# Reshaping a nanobody against an S24/S26 peptidase domain

A tryptophan on a strand of the target lay in the middle of the binding site, its broad ring available to a binder's side chains. The target was a peptidase S24/S26A/S26B/S26C domain-containing protein from Alphaproteobacteria, and the binder was a nanobody (VHH). Every structure and judgment about binding here came from prediction, and none from experiment.

Target sequence: MSVSPFPSRSWAFEFCCGFPSPADDWIEDAIDVSRLVVTNPAATFLWRASGDCMTPTILDGDYLVCDRSLAPVSGEVVVAVVDGEPTVKRLTYVAGRPALSHDNPRALPFTPDPQSEISIWGVVAWSLRAHRPNR

Starting nanobody: QVQLVESGGGLVQAGGSLRLSCAASGFTFENSLFRWYRQAPGKEREWVAAIDDDESSTYYADSVKGRFTISRDNAKNTVYLQMNSLKPEDTAVYYCNVFVFEPLRLAEQYWGQGTQVTVSA

A model of the two together, with the target as the first chain:
Amino acid sequence: MSVSPFPSRSWAFEFCCGFPSPADDWIEDAIDVSRLVVTNPAATFLWRASGDCMTPTILDGDYLVCDRSLAPVSGEVVVAVVDGEPTVKRLTYVAGRPALSHDNPRALPFTPDPQSEISIWGVVAWSLRAHRPNR
Amino acid sequence: QVQLVESGGGLVQAGGSLRLSCAASGFTFENSLFRWYRQAPGKEREWVAAIDDDESSTYYADSVKGRFTISRDNAKNTVYLQMNSLKPEDTAVYYCNVFVFEPLRLAEQYWGQGTQVTVSA
């Protein structure tokens, strides 16, 4: 969106808006939403979130843009497979060891059976949320 | 149309072995996470085993570890469950399940119709 310089305050009806300034940047090219959220198309997958364990970060019904080409980093949201069940969790490292948690403070803590088998399937790079109720 | 067809069930004595097969079609087989579930009469369906698209990543329920082996043959579009040292408690209908994931598409889940396994004492 272009920014107009009409900050010239000496004439009354010019005062309210932006200004055409050589220092003002505005986007000249259209944003391609798919290029914004998809970095590696061959390794990017979509999941539909269900439940409230990641509330408020991820809500029931959000679409998750998951990239399997990314190496997980502490603090990121991941799709994990816990005993064969895909699920979304927060990944952190505690004393150099990976840990998974829920973002919802009202959810029961994620406390897997010590014998549970867990792997990281991919990194959730984006979540997409529709606000219109008509689908 | 995604289809999963289980086979290999039957009657076997305790201590015996069976191999279940799940033949899959209608999707790119390599882009999938396969699971086996079972349901005994009057009980809830329970997870048994899983194998991801990287066939080296396998997962097992505690009740079957060391006795069951899940595997996949991408050339035959088939997933197997090798069941050894069978017990009467393993008696159930066994279901094949798949999460199908394709690049830039929504992941979706599908179920087979099941195959009966009966283990006699």
């Amino acid at each position: 969106m272009s920014v107009s310089p009409f900050p010239s305050r000496s004439w009354a009806f010019e005062f309210c808006c932006g200004f055409p300034s050589p220092a003002d940047d505005w986007i000249e090219d259209a944003i391609d939403v798919s290029r914004l959220v998809v970095t590696n198309p061959a390794a990017t997958f979509l999941w539909r979130a269900s439940g409230d364990c990641m509330t408020p970060t991820i809500l029931d019904g959000d679409y998750l843009v998951c990239d399997r080409s990314l190496a997980p980093v502490s603090g990121e949201v991941v799709v994990a497979v816990v005993d064969g069940e895909p699920t979304v969790k927060r990944l952190t490292y505690v004393a150099g060891r990976p840990a998974l948690s829920h973002d919802n403070p009202r959810a029961l803590p994620f406390t897997p059976d010590p014998q549970s088998e867990i792997s990281i399937w991919g990194v959730v790079a984006w979540s997409l949320r529709a606000h219109r109720p008509n689908r | 149309q995604v289809q999963l067809v289980e086979s290999g069930g039957g009657l076997v004595q305790a201590g015996g072995s069976l191999r279940l097969s799940c033949a899959a079609s209608g999707f790119t087989f390599e882009n999938s996470l396969f699971r086996w579930y079972r349901q005994a009469p009057g009980k809830e369906r329970e997870w048994v085993a899983a194998i991801d698209d990287d066939e080296s990543s396998t997962y097992y329920a505690d009740s079957v570890k060391g006795r069951f082996t899940i595997s996949r043959d991408n050339a035959k579009n088939t997933v197997y469950l090798q069941m050894n040292s069978l017990k009467p408690e393993d008696t159930a209908v066994y279901y094949c399940n798949v999460f199908v994931f394709e690049p830039l598409r929504l992941a979706e889940q599908y179920w087979g119709q099941g195959t009966q396994v009966t283990v006699s004492a």

Residues are numbered sequentially along each chain, without an antibody numbering scheme.

In the starting model, the binder's CDR3 loop ran alongside that strand, with backbone hydrogen bonds from L104 to target T44 and from R105 and A107 to target L46. Binder F99, L106 and A107 surrounded the tryptophan, target W47. From CDR1, L33 rested on target V81 and P86, and R35 paired with target E85. CDR2 and the nearby framework faced acidic loops bearing target D83, D113 and E117.

Each variant was made from the working design, meaning the best design so far, and compared with it.

## Variant 1: S57T/Y59S

The CDR2 changes S57T/Y59S were predicted to be helpful. Binder S57 had made no steady contact, whereas threonine, with its extra methyl group, lay against target E117. Binder Y59 had touched target V81, E117 and S119 and hydrogen-bonded to S119; serine kept only the E117 contact.

Giving up a hydrogen bond was therefore compatible with a better prediction. Compact polar side chains may have suited this acidic edge, although neither change could be credited alone. Both entered the working design.

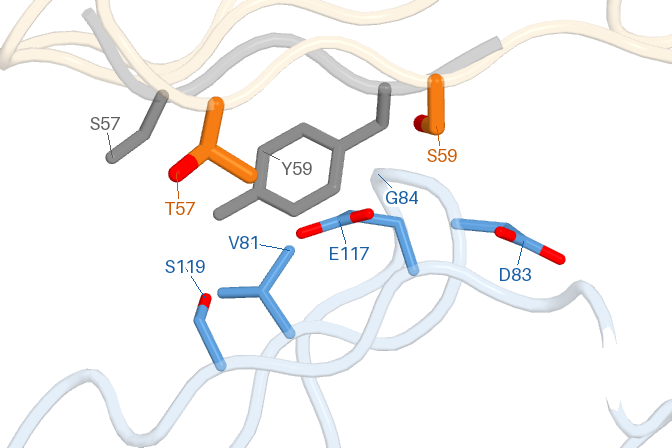
Y59S and S57T near target V81, E117 and S119, with old side chains in gray, new ones in orange and target residues in blue. Throughout, dashed lines are the polar contacts of just the one model drawn; the discussion ignores those that don't recur across predictions.

## Variant 2: P103Q

P103Q, in CDR3, was predicted to be harmless but brought no gain. Like the proline, glutamine sat against target A42 and F45, and it added a hydrogen bond to the A42 backbone. The cost of ordering a flexible side chain and stripping water from it may have offset that bond. The working design kept proline.

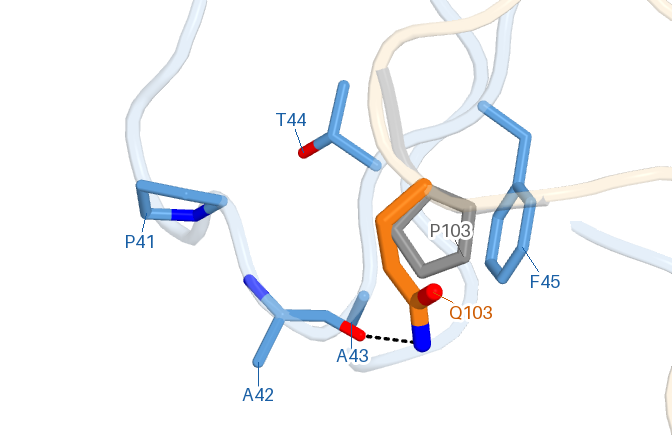
P103Q beside target residues P41 through F45.

## Variant 3: F101W/E102D

Together, the CDR3 changes F101W/E102D were predicted to be harmful. Tryptophan met target F45 and W121, just as phenylalanine had. Binder E102 had only grazed target F45, and the shorter aspartate grazed T44 and F45. These similar contacts did not explain the loss, and the pair was discarded.

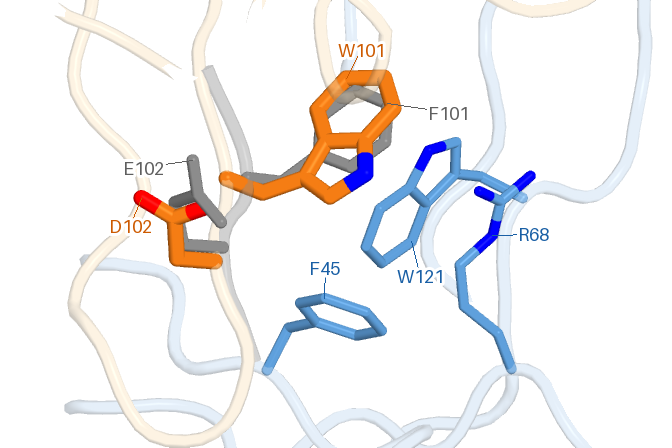
F101W and E102D with target F45, R68 and W121.

## Variant 4: F101W

Made alone, F101W was predicted to be helpful. Its partners were still target F45 and W121, but the larger indole ring plausibly covered this aromatic patch more fully. W101 joined the working design.

Variants 3 and 4 differed only at binder position 102, so the earlier loss could be traced to E102D. A conservative change at a residue scarcely in contact had outweighed a useful neighbor.

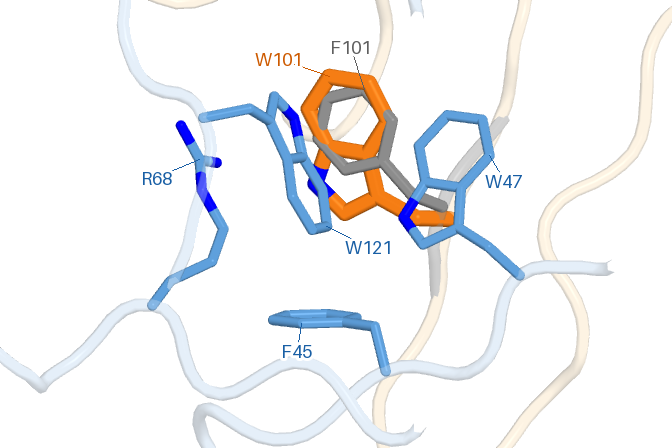
F101W among target F45, W47, R68 and W121.

## Variant 5: S59Y/W101F

The double reversion S59Y/W101F was predicted to be harmful. Where serine had touched target E117, tyrosine also reached V81, D83 and G84 and hydrogen-bonded to S119. Binder K65 gained a hydrogen bond to the backbone of target Q115, and F101 stayed against target F45 and W121.

The richer contacts did not yield a better design. The result agreed with variants 1 and 4, though it did not separate the two positions. S59 and W101 were retained.

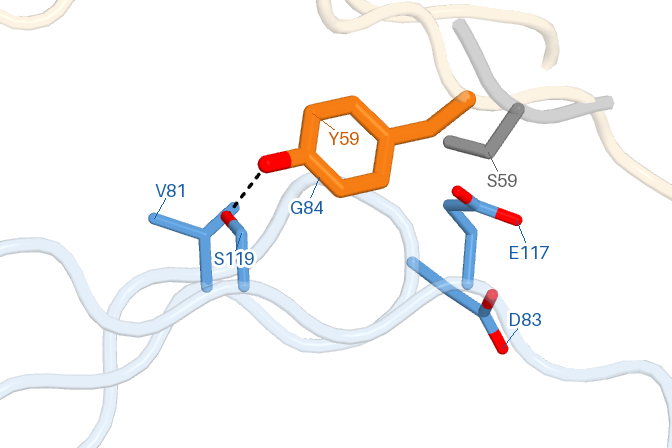
S59Y facing target V81, D83, G84, E117 and S119.

## Variant 6: A50L/D53F

In CDR2, A50L/D53F was predicted to be harmless, leaving the design about level. Leucine settled against target G84, which alanine had hardly reached. Binder D53 had formed a salt bridge with target R68, and phenylalanine instead joined target F45 and W121.

The nanobody also shifted its pose. Among other adjustments, binder N31 met target F45 and binder Y37 hydrogen-bonded to target E85, while binder L33 left target V81 and P86. Gains and losses may have balanced, and neither change was carried forward.

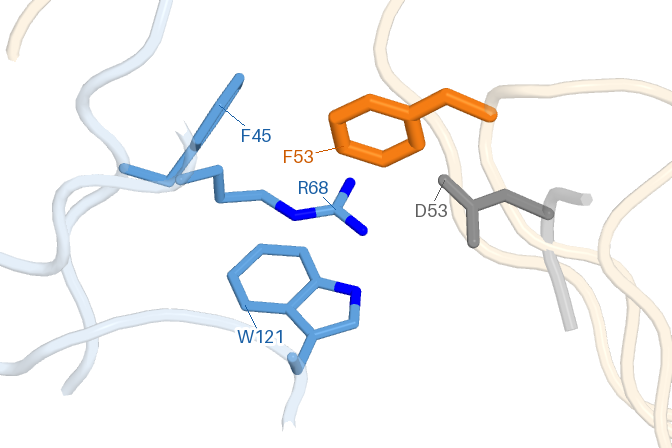
D53F near target F45, R68 and W121.

## Variant 7: L33I/E102D

L33I/E102D was predicted to be severely harmful. In CDR1, leucine had touched target V81, G84 and P86; isoleucine, which branches closer to the backbone, lost P86. Binder position 102 remained at the fringe, brushing target F45.

Because E102D had already proved unfavorable in the predictions, the damage could not be assigned to isoleucine, although a poorer fit may have added to it. The working design stood.

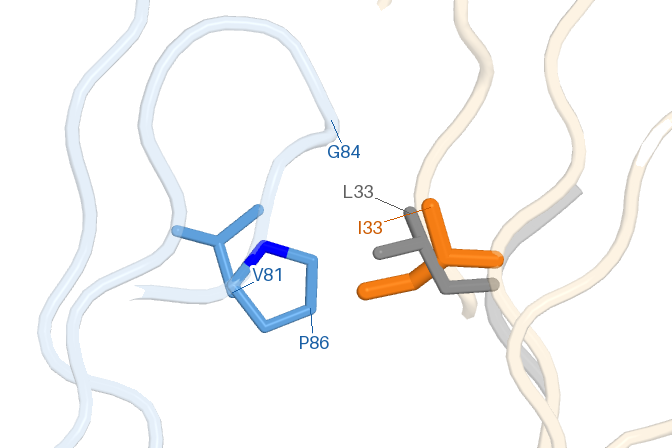
L33I against target V81, G84 and P86.

## Variant 8: S59D

The single change S59D was predicted to be harmful. Aspartate preserved serine's contact with target E117 but placed a negative charge close to both D83 and E117. Repulsion was the likely cause, and new contacts from binder R35 and binder W47 to target G84 did not make up for the change. Serine stayed.

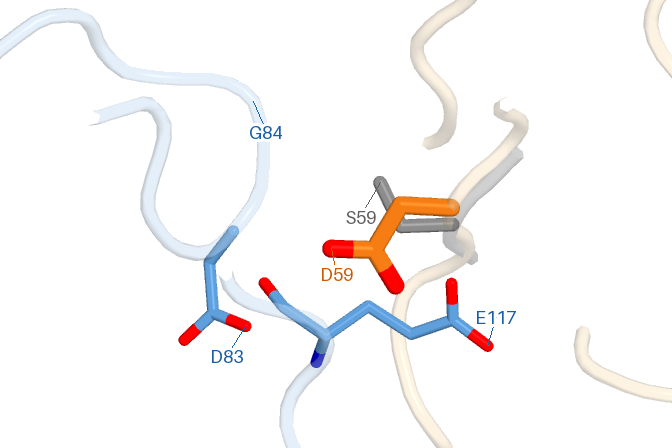
S59D beside target D83, G84 and E117.

## Variant 9: L33Q/E102F

Combining L33Q with E102F was predicted to be very harmful. Glutamine only skimmed target V81 and G84, where leucine had fitted against these and P86. Phenylalanine at binder position 102, like glutamate, made little contact. Elsewhere, binder D53 lost its salt bridge to target R68, while framework Y37 and W47 gained contacts.

A polar amide was probably a poor match for the nonpolar valine and proline, but E102F may have contributed too. Both changes were dropped.

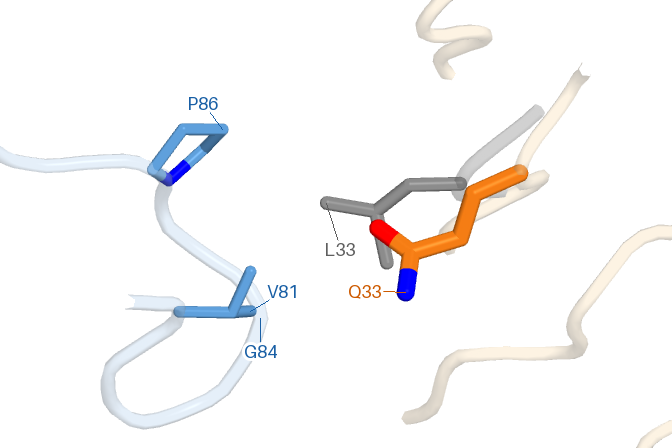
L33Q with target V81, G84 and P86.

## Variant 10: F99S/P103A

The CDR3 pair F99S/P103A was predicted to be strongly harmful. Binder F99 had lain against target W47 and P86, whereas serine lost W47 and scarcely reached P86. Alanine retained proline's contact with target A42 but lost F45.

Both changes withdrew nonpolar surface from aromatic target residues, a plausible reason for the large loss, though their shares were unknown. The working design was unchanged.

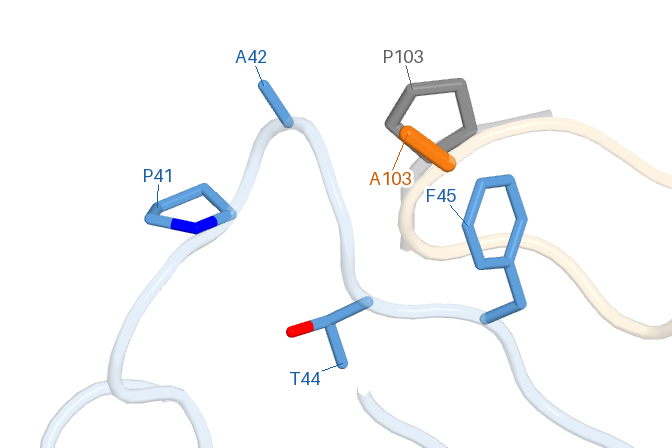
P103A near target P41, A42, T44 and F45.

## Variant 11: F99W/L106F

F99W/L106F, also in CDR3, was predicted to be helpful. Each new side chain kept its predecessor's partners: target W47 and P86 for W99, and target L46, W47, R48 and Y63 for F106. Binder E108 also gained a salt bridge with target R48.

Larger rings may have enclosed the target tryptophan more snugly, and the new charge pair may have assisted. The two changes entered the working design together.

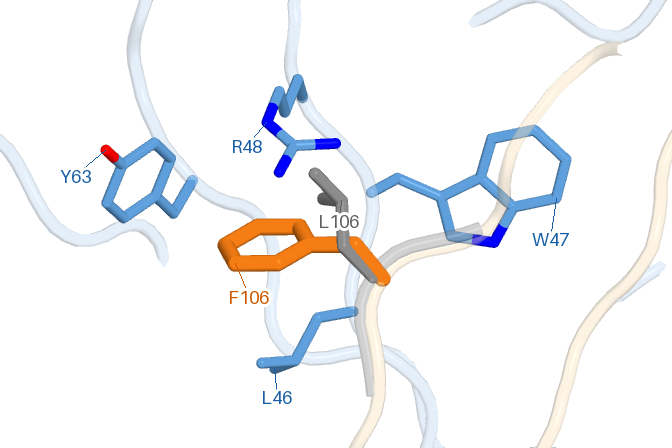
L106F among target L46, W47, R48 and Y63.

## Variant 12: R105K/F106L

R105K/F106L was predicted to be harmless, with no clear difference either way. Lysine kept arginine's hydrogen bond to target L46, as expected for a bond between backbones. Leucine touched the same target residues as phenylalanine, although the bridge from binder E108 to target R48 disappeared.

This suggested that neither F106 nor that bridge was essential, but the accompanying lysine prevented a clean test. The working design kept R105 and F106.

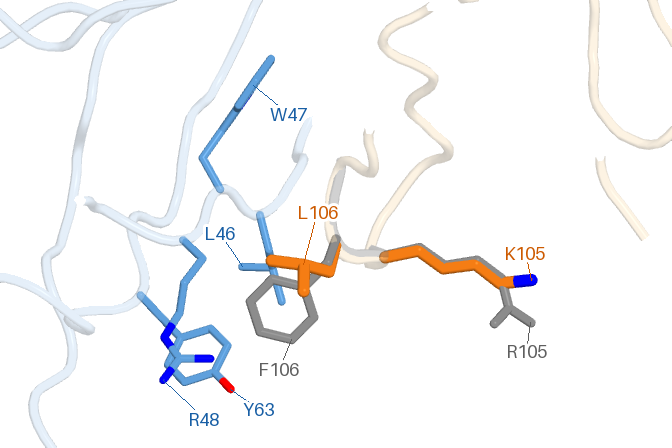
F106L and R105K alongside target L46, W47, R48 and Y63.

## Variant 13: R35G/E108Q

The changes R35G/E108Q were predicted to be highly harmful. Binder R35 had formed a salt bridge with target E85 and a hydrogen bond to the G84 backbone; glycine made no lasting contact. Glutamine reduced the bridge between binder position 108 and target R48 to a glancing touch. Binder S59 also left target D83, while binder Y37 gained a hydrogen bond to E85.

Since variant 12 had tolerated losing the R48 bridge, removal of the arginine was the likelier cause, though it was not isolated. Neither change was kept.

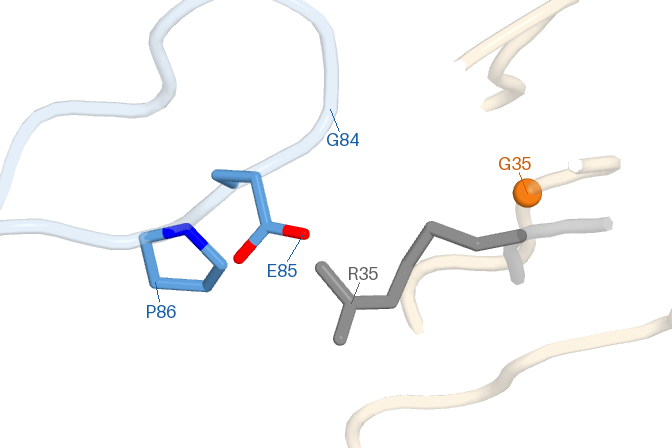
R35G opposite target G84, E85 and P86.

## Variant 14: L33W/F106E

L33W/F106E was predicted to be harmful by a wide margin. Tryptophan kept leucine's contacts with target V81 and P86, lost G84, and reached target W47 and W121. Glutamate at binder position 106 held only target Y63, giving up L46, W47 and R48, and the binder's E108 salt bridge was lost.

A carboxylate probably could not replace a nonpolar side chain there, even with target R48 nearby. The bulk of W33 may also have been costly. The pair was set aside.

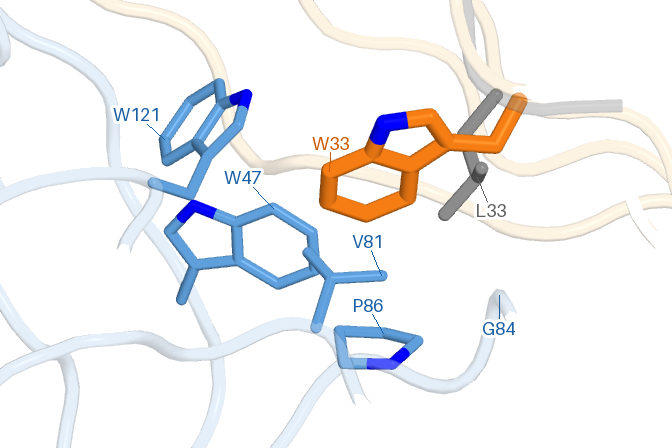
L33W amid target W47, V81, G84, P86 and W121.

## Variant 15: L33F

On its own, L33F was predicted to be harmful. Phenylalanine kept target V81 and P86 but lost G84. Binder R35 and S59 gained contacts nearby, while binder D53 lost its salt bridge to target R68.

Nonpolar character alone was evidently insufficient at this position, and the rigid ring may have disturbed how neighboring residues sat. Leucine remained.

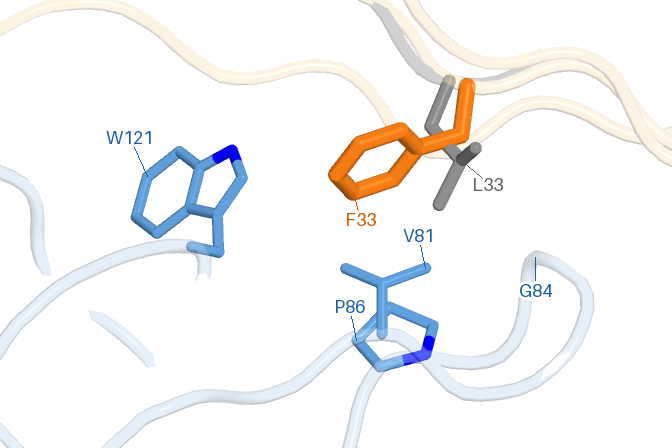
L33F next to target V81, G84, P86 and W121.

## The design carrying S57T/Y59S/F99W/F101W/L106F

The best design overall was variant 11, which included the changes from variants 1 and 4. It was predicted to be far better than the starting nanobody, and its interface was modelled with confidence.

Final nanobody: QVQLVESGGGLVQAGGSLRLSCAASGFTFENSLFRWYRQAPGKEREWVAAIDDDESTTSYADSVKGRFTISRDNAKNTVYLQMNSLKPEDTAVYYCNVWVWEPLRFAEQYWGQGTQVTVSA

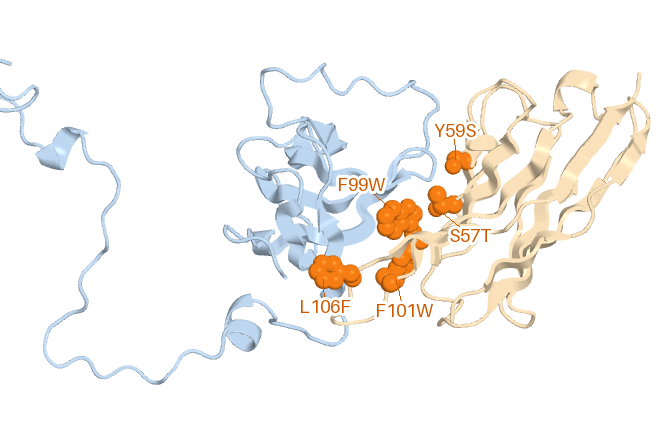
The whole final complex, with the target in pale blue, the binder in pale orange and side chains that differ from the start as orange spheres.

## What this target wants from a binder

The predictions favored a CDR3 whose backbone, at positions 104, 105 and 107, paired with target T44 and L46, with large nonpolar side chains around it. Tryptophan at binder 101, against target F45 and W121, was the only gain shown by a single change. Position 99 did well with an aromatic ring against target W47 and P86, and position 106 with phenylalanine or leucine. Glutamine at 103 and lysine at 105 appeared tolerable.

Outside CDR3, the models favored leucine at binder 33 over target V81, G84 and P86, and arginine at 35 opposite target E85. Small, uncharged polar residues at 57 and 59 suited the edge formed by target D83 and E117.

The predictions argued directly against aspartate at binder 59 or 102 and phenylalanine at 33. From paired changes, they also cautioned against other replacements of L33, removing R35, shrinking 99 and 103 together, and placing a negative charge at 106.